The target is a bacterial PqqD family protein: MDEKYFSRKACWHTMEGQLVVHDSFSEHAPRMITMEPWYAVVFMSADGEHTVGDFVIQMAAQYEAGEPAGLREQIHEIMGTLIEEGILRLHEEPEPLPTYFAEEYFEQDAEIRNQQMQADGLID

The starting binder is a nanobody: EVQLVESGGGLVQPGGSLTLSCAASGFTFSDSLMAWYRQAPGKKRELVAGIDSGGGTVYMDSVKGRFTISRDNAKNSVYLQMNSLRAEDTAVYYCARPRIFGTDVDSPDHWGQGTLVTVSS

Backbone model:
């Protein structure tokens, strides 16, 4: 998976610094989801323009003592869970997120968001 | 066992008001983020309003200034005050708590049974 790009597939906003994800499109939809901090970091890093390997390197660089044992495996496990839950996907080429997944939900213009989702085939 | 029970729905004329209530049990209500969603016939369920444990609130654009979410932690209850109701507010309204990823405990139900609000002249 390290050579693959990863993208989030749900709208989101924050409250009290906590990530809140609105899953409207997965097979498990509709859901309101919150996440433990590591899950939230992975979800928010899923911009479609970084590979999984790039993300692992970036996270490892946060540790002054060097990469913790099992860091890559832990990141892969979190990504696997988010993919299985239908709110993250892997892809072969970089793909910028559509605005409705890139920006905070309540900062978006609802009319423009709905038009974009309709044009992309997500809603009728 | 987690339970969320909505009430207060009914038939109301455009411009009218309703208060929805949600009684919660089976979890530590005062620590939980809570929300109201709604689903109109033939449409996807959508977030209406959310309230965090500290009382901070968010609203969808179309209800801002008309709807107020509030909570009473002593009664384990969340409320939605709906004013200046419009035909497009007609939907089944659901009380929700978030599913939490990354804990050892599965988060069971996100939704109550729903309460119907009909806005019609």
């Amino acid at each position: 998976m390290d050579e693959k790009y990863f993208s989030r597939k749900a709208c989101w906003h924050t409250m009290e610094g906590q990530l809140v994800v609105h899953d409207s499109f997965s097979e498990h939809a509709p859901r309101m989801i919150t996440m433990e901090p590591w899950y939230a970091v992975v979800f928010m890093s899923a911009d479609g323009e970084h590979t999984v390997g790039d993300f692992v390197i970036q996270m490892a660089a946060q540790y002054e003592a060097g990469e913790p044992a099992g860091l890559r495996e832990q990141i892969h496990e979190i990504m696997g869970t988010l993919i299985e839950e239908g709110i993250l996907r892997l892809h072969e080429e970089p793909e910028p997120l559509p605005t409705y997944f890139a920006e905070e939900y309540f900062e978006q213009d609802a009319e423009i968001r709905n038009q974009q989702m309709q044009a992309d085939g997500l809603i009728d | 066992e987690v339970q969320l029970v909505e009430s207060g729905g009914g038939l109301v004329q455009p411009g009218g008001s309703l208060t929805l209530s949600c009684a919660a049990s089976g979890f530590t209500f005062s620590d939980s983020l809570m929300a109201w969603y709604r689903q109109a016939p033939g449409k996807k369920r959508e977030l209406v309003a959310g309230i965090d444990s500290g009382g901070g609130t968010v609203y969808m654009d179309s209800v801002k200034g008309r709807f107020t979410i509030s909570r009473d932690n002593a009664k384990n209850s969340v409320y939605l005050q709906m004013n200046s109701l419009r035909a497009e507010d007609t939907a089944v309204y659901y009380c929700a708590r978030p599913r939490i990823f990354g804990t050892d405990v599965d988060s069971p139900d996100h939704w109550g049974q729903g309460t119907l609000v009909t806005v019609s002249s």

The site centres on target strands carrying H13, M15 and the stretch from R31 to M35, with nearby helices supplying E85 and F106. The binder's CDR3 loop pairs backbone to backbone with that stretch, while CDR1 and CDR2 lie against target M15 and M32.

Numbering runs sequentially along each chain, without an antibody scheme, and residues belong to the binder unless assigned to the target. Every structure and binding outcome here is computed by a model rather than measured.

## Design 1

P98->I would impair recognition of the target. True?

Prediction: True, recognition would be impaired. In the start, P98 of CDR3 rests against target M32 and T34. The isoleucine variant cannot be placed reliably, so its contacts are unknown, but proline's rigid ring may help shape the loop.

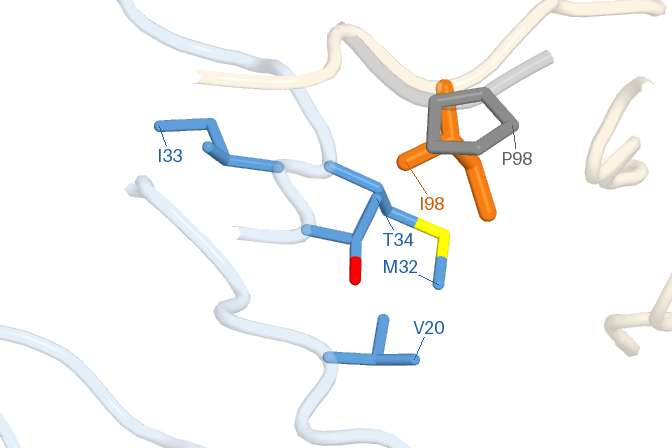
P98->I, with the old side chain gray, the new one orange, and target V20, M32, I33 and T34 blue. Only one of the repeated predictions is pictured each time, with dashes for its possible hydrogen bonds; a bond that most other predictions lack is treated as absent in the text.

## Design 2

Is binding enhanced by the S53->R variant?

Prediction: No, essentially unaltered. S53 in CDR2 has no lasting contact with the target, and the arginine variant's placement is too uncertain to reveal a new one.

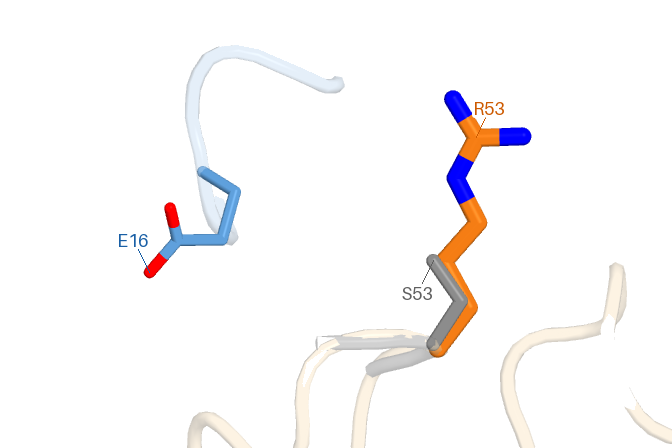
S53->R with target E16.

## Design 3

How is the thermodynamic favourability of binding affected by L33->W + V58->M?

Prediction: It goes down. L33 in CDR1 and V58 in CDR2 both touch target M15, and V58 also meets target H13 and F106. Larger side chains may crowd this patch, but there is no dependable structure, and neither change can be blamed alone.

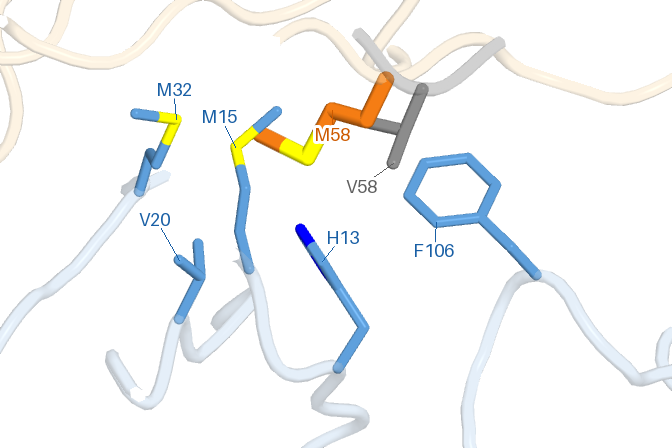
V58->M with target H13, M15 and F106.

## Design 4

I51->P + P98->N would impair recognition. True?

Prediction: True, it would suffer. I51 in CDR2 only grazes target M15, whereas P98 sits against target M32 and T34. The new contacts are unresolved. Adding one proline and removing another could disturb the backbone at either place.

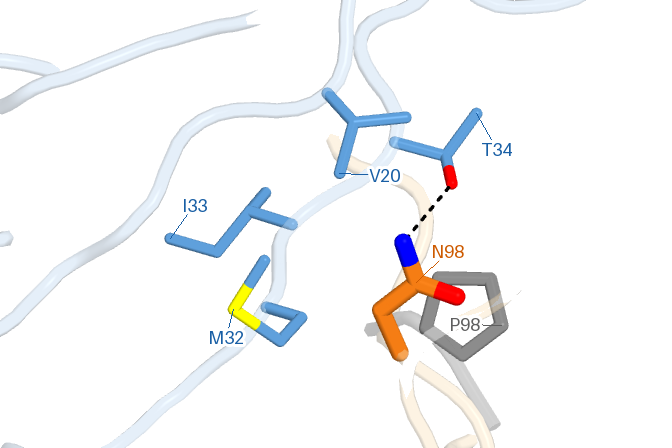
P98->N with target V20, M32, I33 and T34.

## Design 5

Does I51->L enhance binding?

Prediction: No, it stays much the same. The variant has no trustworthy placement, but a position so lightly engaged with target M15 plausibly tolerates a similar hydrophobic residue.

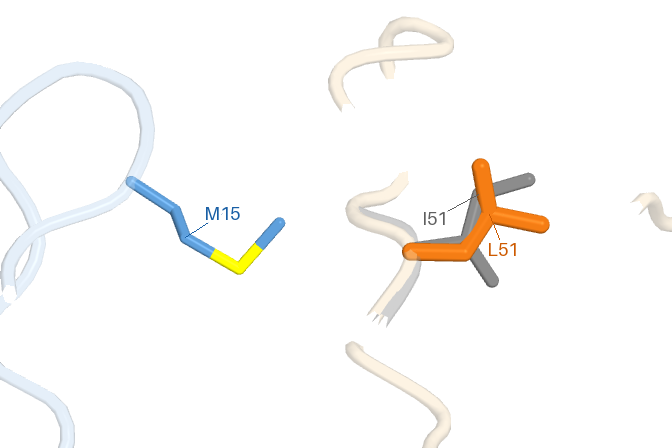
I51->L with target M15.

## Design 6

What does P98->I + G102->N do to the favourability of binding?

Prediction: It goes down, and the start remains the running best. G102 in CDR3 only brushes target E36 and Y39, and the variant's contacts are uncertain. Since P98->I is unfavourable alone, losing the proline against target M32 and T34 may be explanation enough.

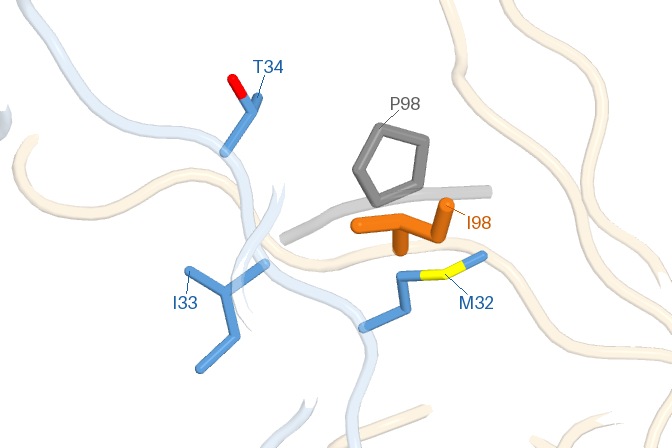
P98->I with target M32, I33 and T34.

## Design 7

F101->I + D104->N would impair recognition. True?

Prediction: Not true; recognition would improve greatly, and this becomes the running best. Like phenylalanine, I101 in CDR3 touches target I33, M35 and E85 and forms backbone hydrogen bonds with target T34 and E36. It trades target L82 and I87 for Y39. Position 104 makes no stable contact before or after.

Elsewhere, Y37 and W111 lose hydrogen bonds to target H22 and P30 respectively, and K44 leaves target F25. Branched isoleucine may suit the strand-like backbone, or shedding a negative charge may suit this acidic target. The contacts do not settle which change matters.

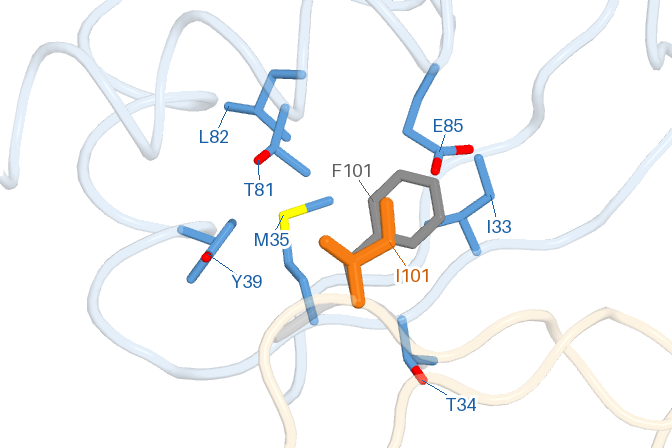
F101->I with target I33, M35, Y39, L82 and E85.

## Design 8

Is binding enhanced by D52->S?

Prediction: No, essentially unaltered, so the change is not kept. D52 in CDR2 holds a negative charge near target E16. Serine hydrogen-bonds to that glutamate and still touches target M15. Y37 and L47 gain contacts with target M32, and I101 with target L82, while L47 leaves target F106. The chemistry looks attractive, yet brings no clear predicted gain here.

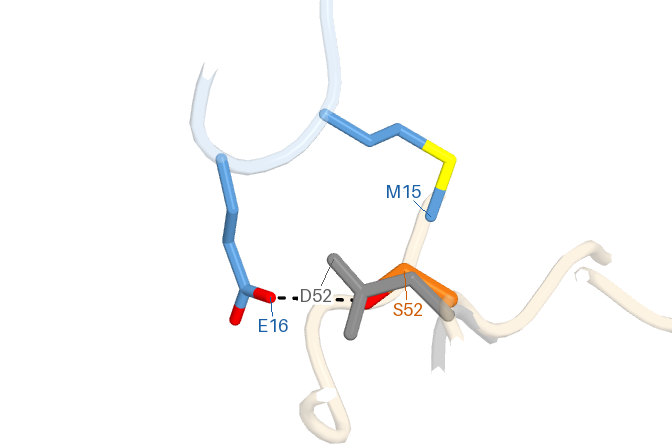
D52->S with target M15 and E16.

## Design 9

How is the favourability of binding affected by G102->R?

Prediction: It goes up sharply, giving a new running best. Where glycine skims target E36 and Y39, arginine lies against E36. A positive side chain plausibly suits this acidic neighbour, although no salt bridge appears. L33 gains target V20, and Y37 and L47 engage target M32, while L47 leaves target H22 and T103 stops packing against target E36.

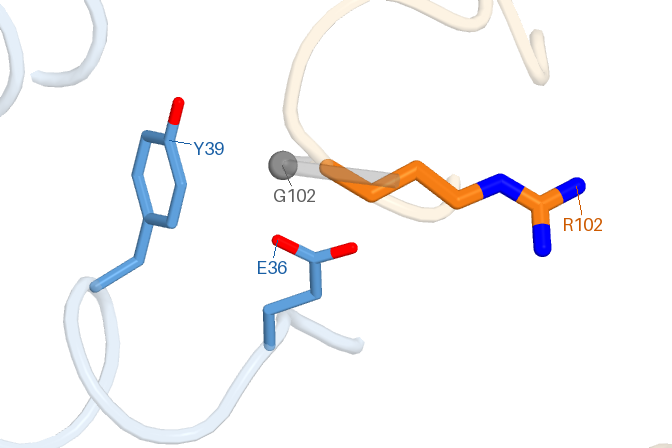
G102->R with target E36 and Y39.

## Design 10

A35->K would impair recognition. True?

Prediction: True, and severely. The small A35 of CDR1 nestles against target M32. No reliable complex emerges with lysine, but a long, charged side chain probably fits poorly in this hydrophobic spot.

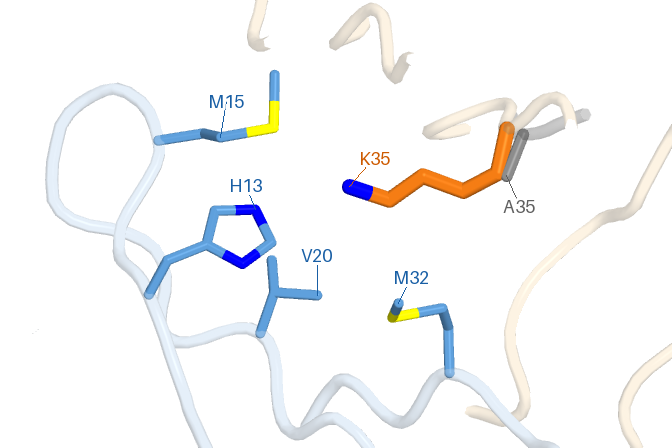
A35->K with target H13, M15, V20 and M32.

## Design 11

Is binding enhanced by I51->V + I100->V?

Prediction: No, about the same, and the running best stands. Position 51 grazes target M15, and position 100 in CDR3 grazes target T34, both before and after. Valine keeps isoleucine's branching next to the backbone, and the carbon it lacks seems dispensable.

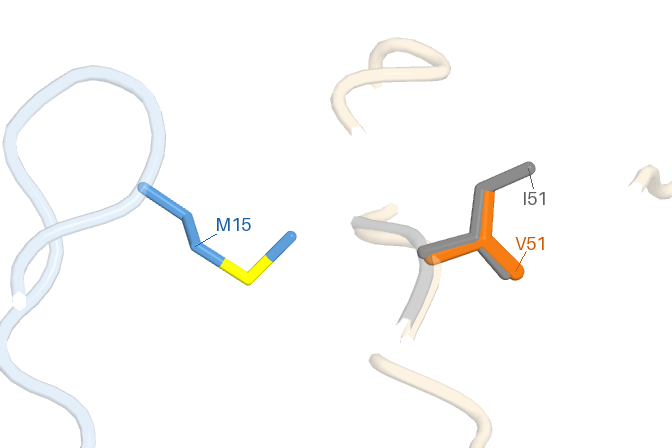
I51->V with target M15.

## Design 12

How does D52->L affect the favourability of binding?

Prediction: It falls steeply. Leucine touches target M15 and E16 as aspartate does, without the like charge, and Y37 adds packing against target M32. Removing repulsion is evidently not enough. A bulkier, oily group may be a poor neighbour for the glutamate.

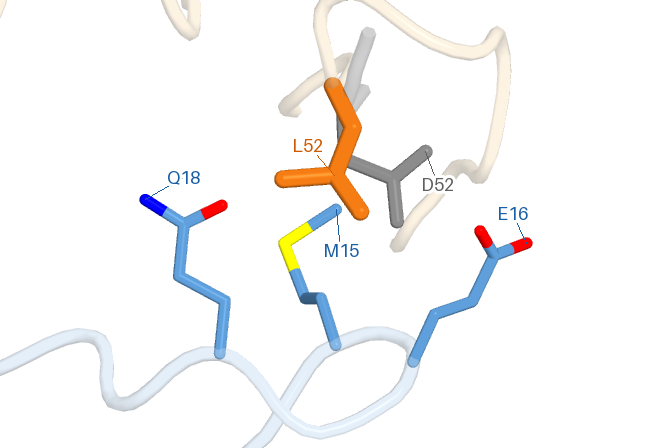
D52->L with target M15, E16 and Q18.

## Design 13

D52->S, now alongside R102, would impair recognition. True?

Prediction: Not true; recognition would improve, and serine joins the running best. It again keeps target M15 and replaces the like-charge pairing with a hydrogen bond to target E16. This time the backbone of G56 also bonds to that glutamate. The same change is neutral in design 8, before R102, so its value appears to depend on the surrounding sequence.

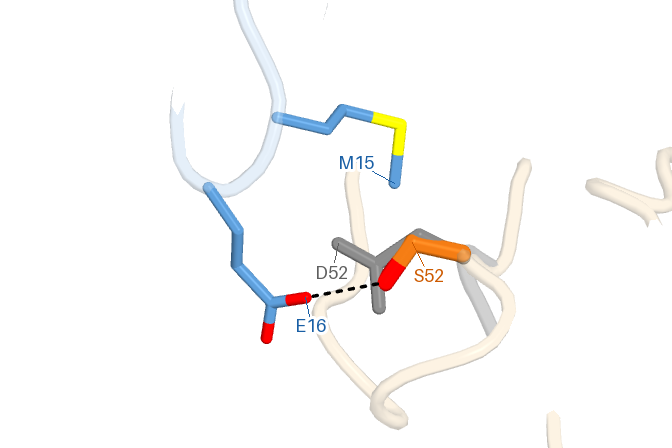
D52->S with target M15 and E16.

## Design 14

Does I100->L enhance binding?

Prediction: No, it is greatly diminished. Isoleucine hardly reaches target T34, whereas leucine presses on target T34 and M35. R99 gains contacts with target T34 and E85 but leaves target I33, and L33 leaves target V20. More contact need not help. Since valine is tolerated in design 11, branching next to the backbone may be what counts.

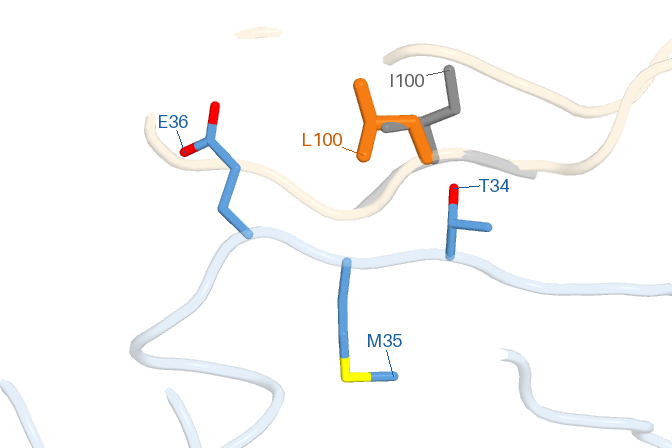
I100->L with target T34, M35 and E36.

## Design 15

How is the favourability of binding affected by P98->I in this running best?

Prediction: It goes down. Isoleucine keeps target M32 but exchanges target T34 for I33. L33 and A35 both lose target M32, L33 shifts from target V20 to Q18, and Y37 picks up target P30 and R31. This suggests that proline helps its neighbours settle around the methionine.

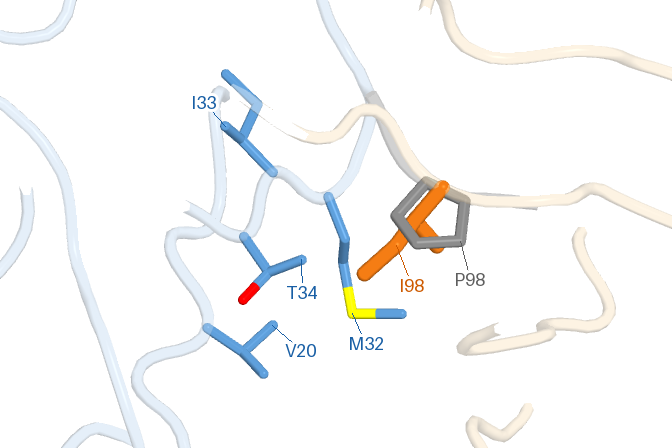
P98->I with target V20, M32, I33 and T34.

## Design 16

G55->D + R99->Y would impair recognition. True?

Prediction: True, by a wide margin. In CDR3, tyrosine retains R99's backbone bonds to target M32 and T34 and removes a like charge near target R31. However, the salt bridge to target E85 gives way to a hydrogen bond and packing. Y37's hydrogen bond and L47's contact with target M32 also disappear.

Position 55 in CDR2 stays at the fringe of target E16, where aspartate could be repelled. Either change may be responsible.

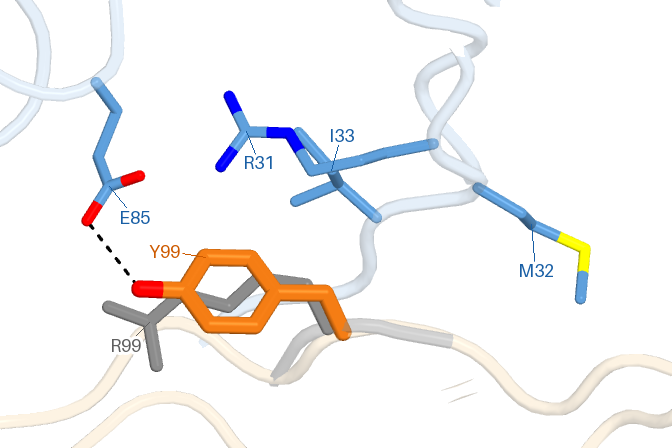
R99->Y with target R31, M32, I33 and E85.

## Design 17

Is binding enhanced by Y59->F + D109->E?

Prediction: No, essentially unaltered, so neither is kept. Either ring at position 59 in CDR2 only brushes target F106. In CDR3, the longer glutamate turns D109's contact with target R31 into a salt bridge, with no evident benefit to the pair.

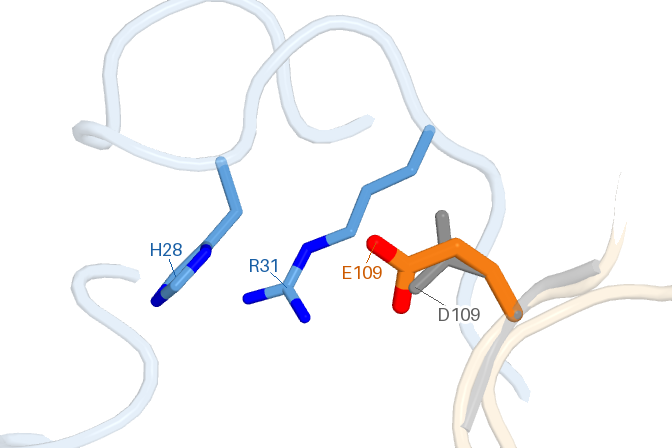
D109->E with target H28 and R31.

## The overall best

Design 13 ranks highest: EVQLVESGGGLVQPGGSLTLSCAASGFTFSDSLMAWYRQAPGKKRELVAGISSGGGTVYMDSVKGRFTISRDNAKNSVYLQMNSLRAEDTAVYYCARPRIIRTNVDSPDHWGQGTLVTVSS

It carries D52->S + F101->I + G102->R + D104->N and is predicted to bind far better than the start, with a confidently modelled interface.

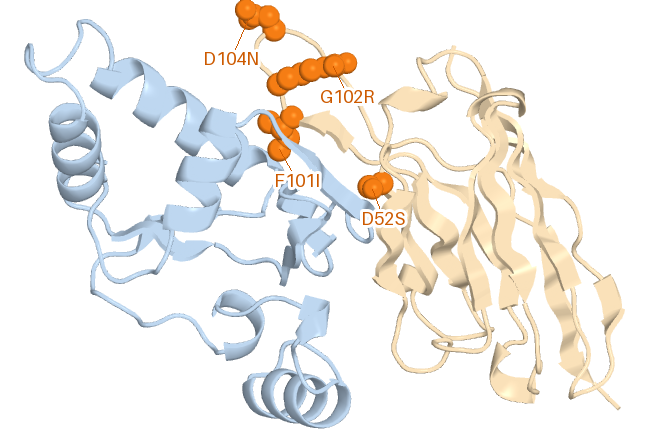
The final complex, with the target pale blue, the binder pale orange and side chains that differ from the start as orange spheres.

What, then, does this target want? The predictions favour a CDR3 whose backbone pairs with target M32, T34 and E36 through positions 99 and 101. They favour proline at 98, isoleucine or valine at 100, and arginines at 99 and 102 facing target E85 and E36. Isoleucine at 101 and asparagine at 104 are supported as a pair.

Around target M15 and M32, they favour modest hydrophobic side chains at L33, A35 and V58, with a small hydrogen-bonding serine at 52 beside target E16. They disfavour replacing P98, putting lysine at 35 or leucine at 52 or 100, enlarging 33 and 58 together, and combining aspartate at 55 with tyrosine at 99.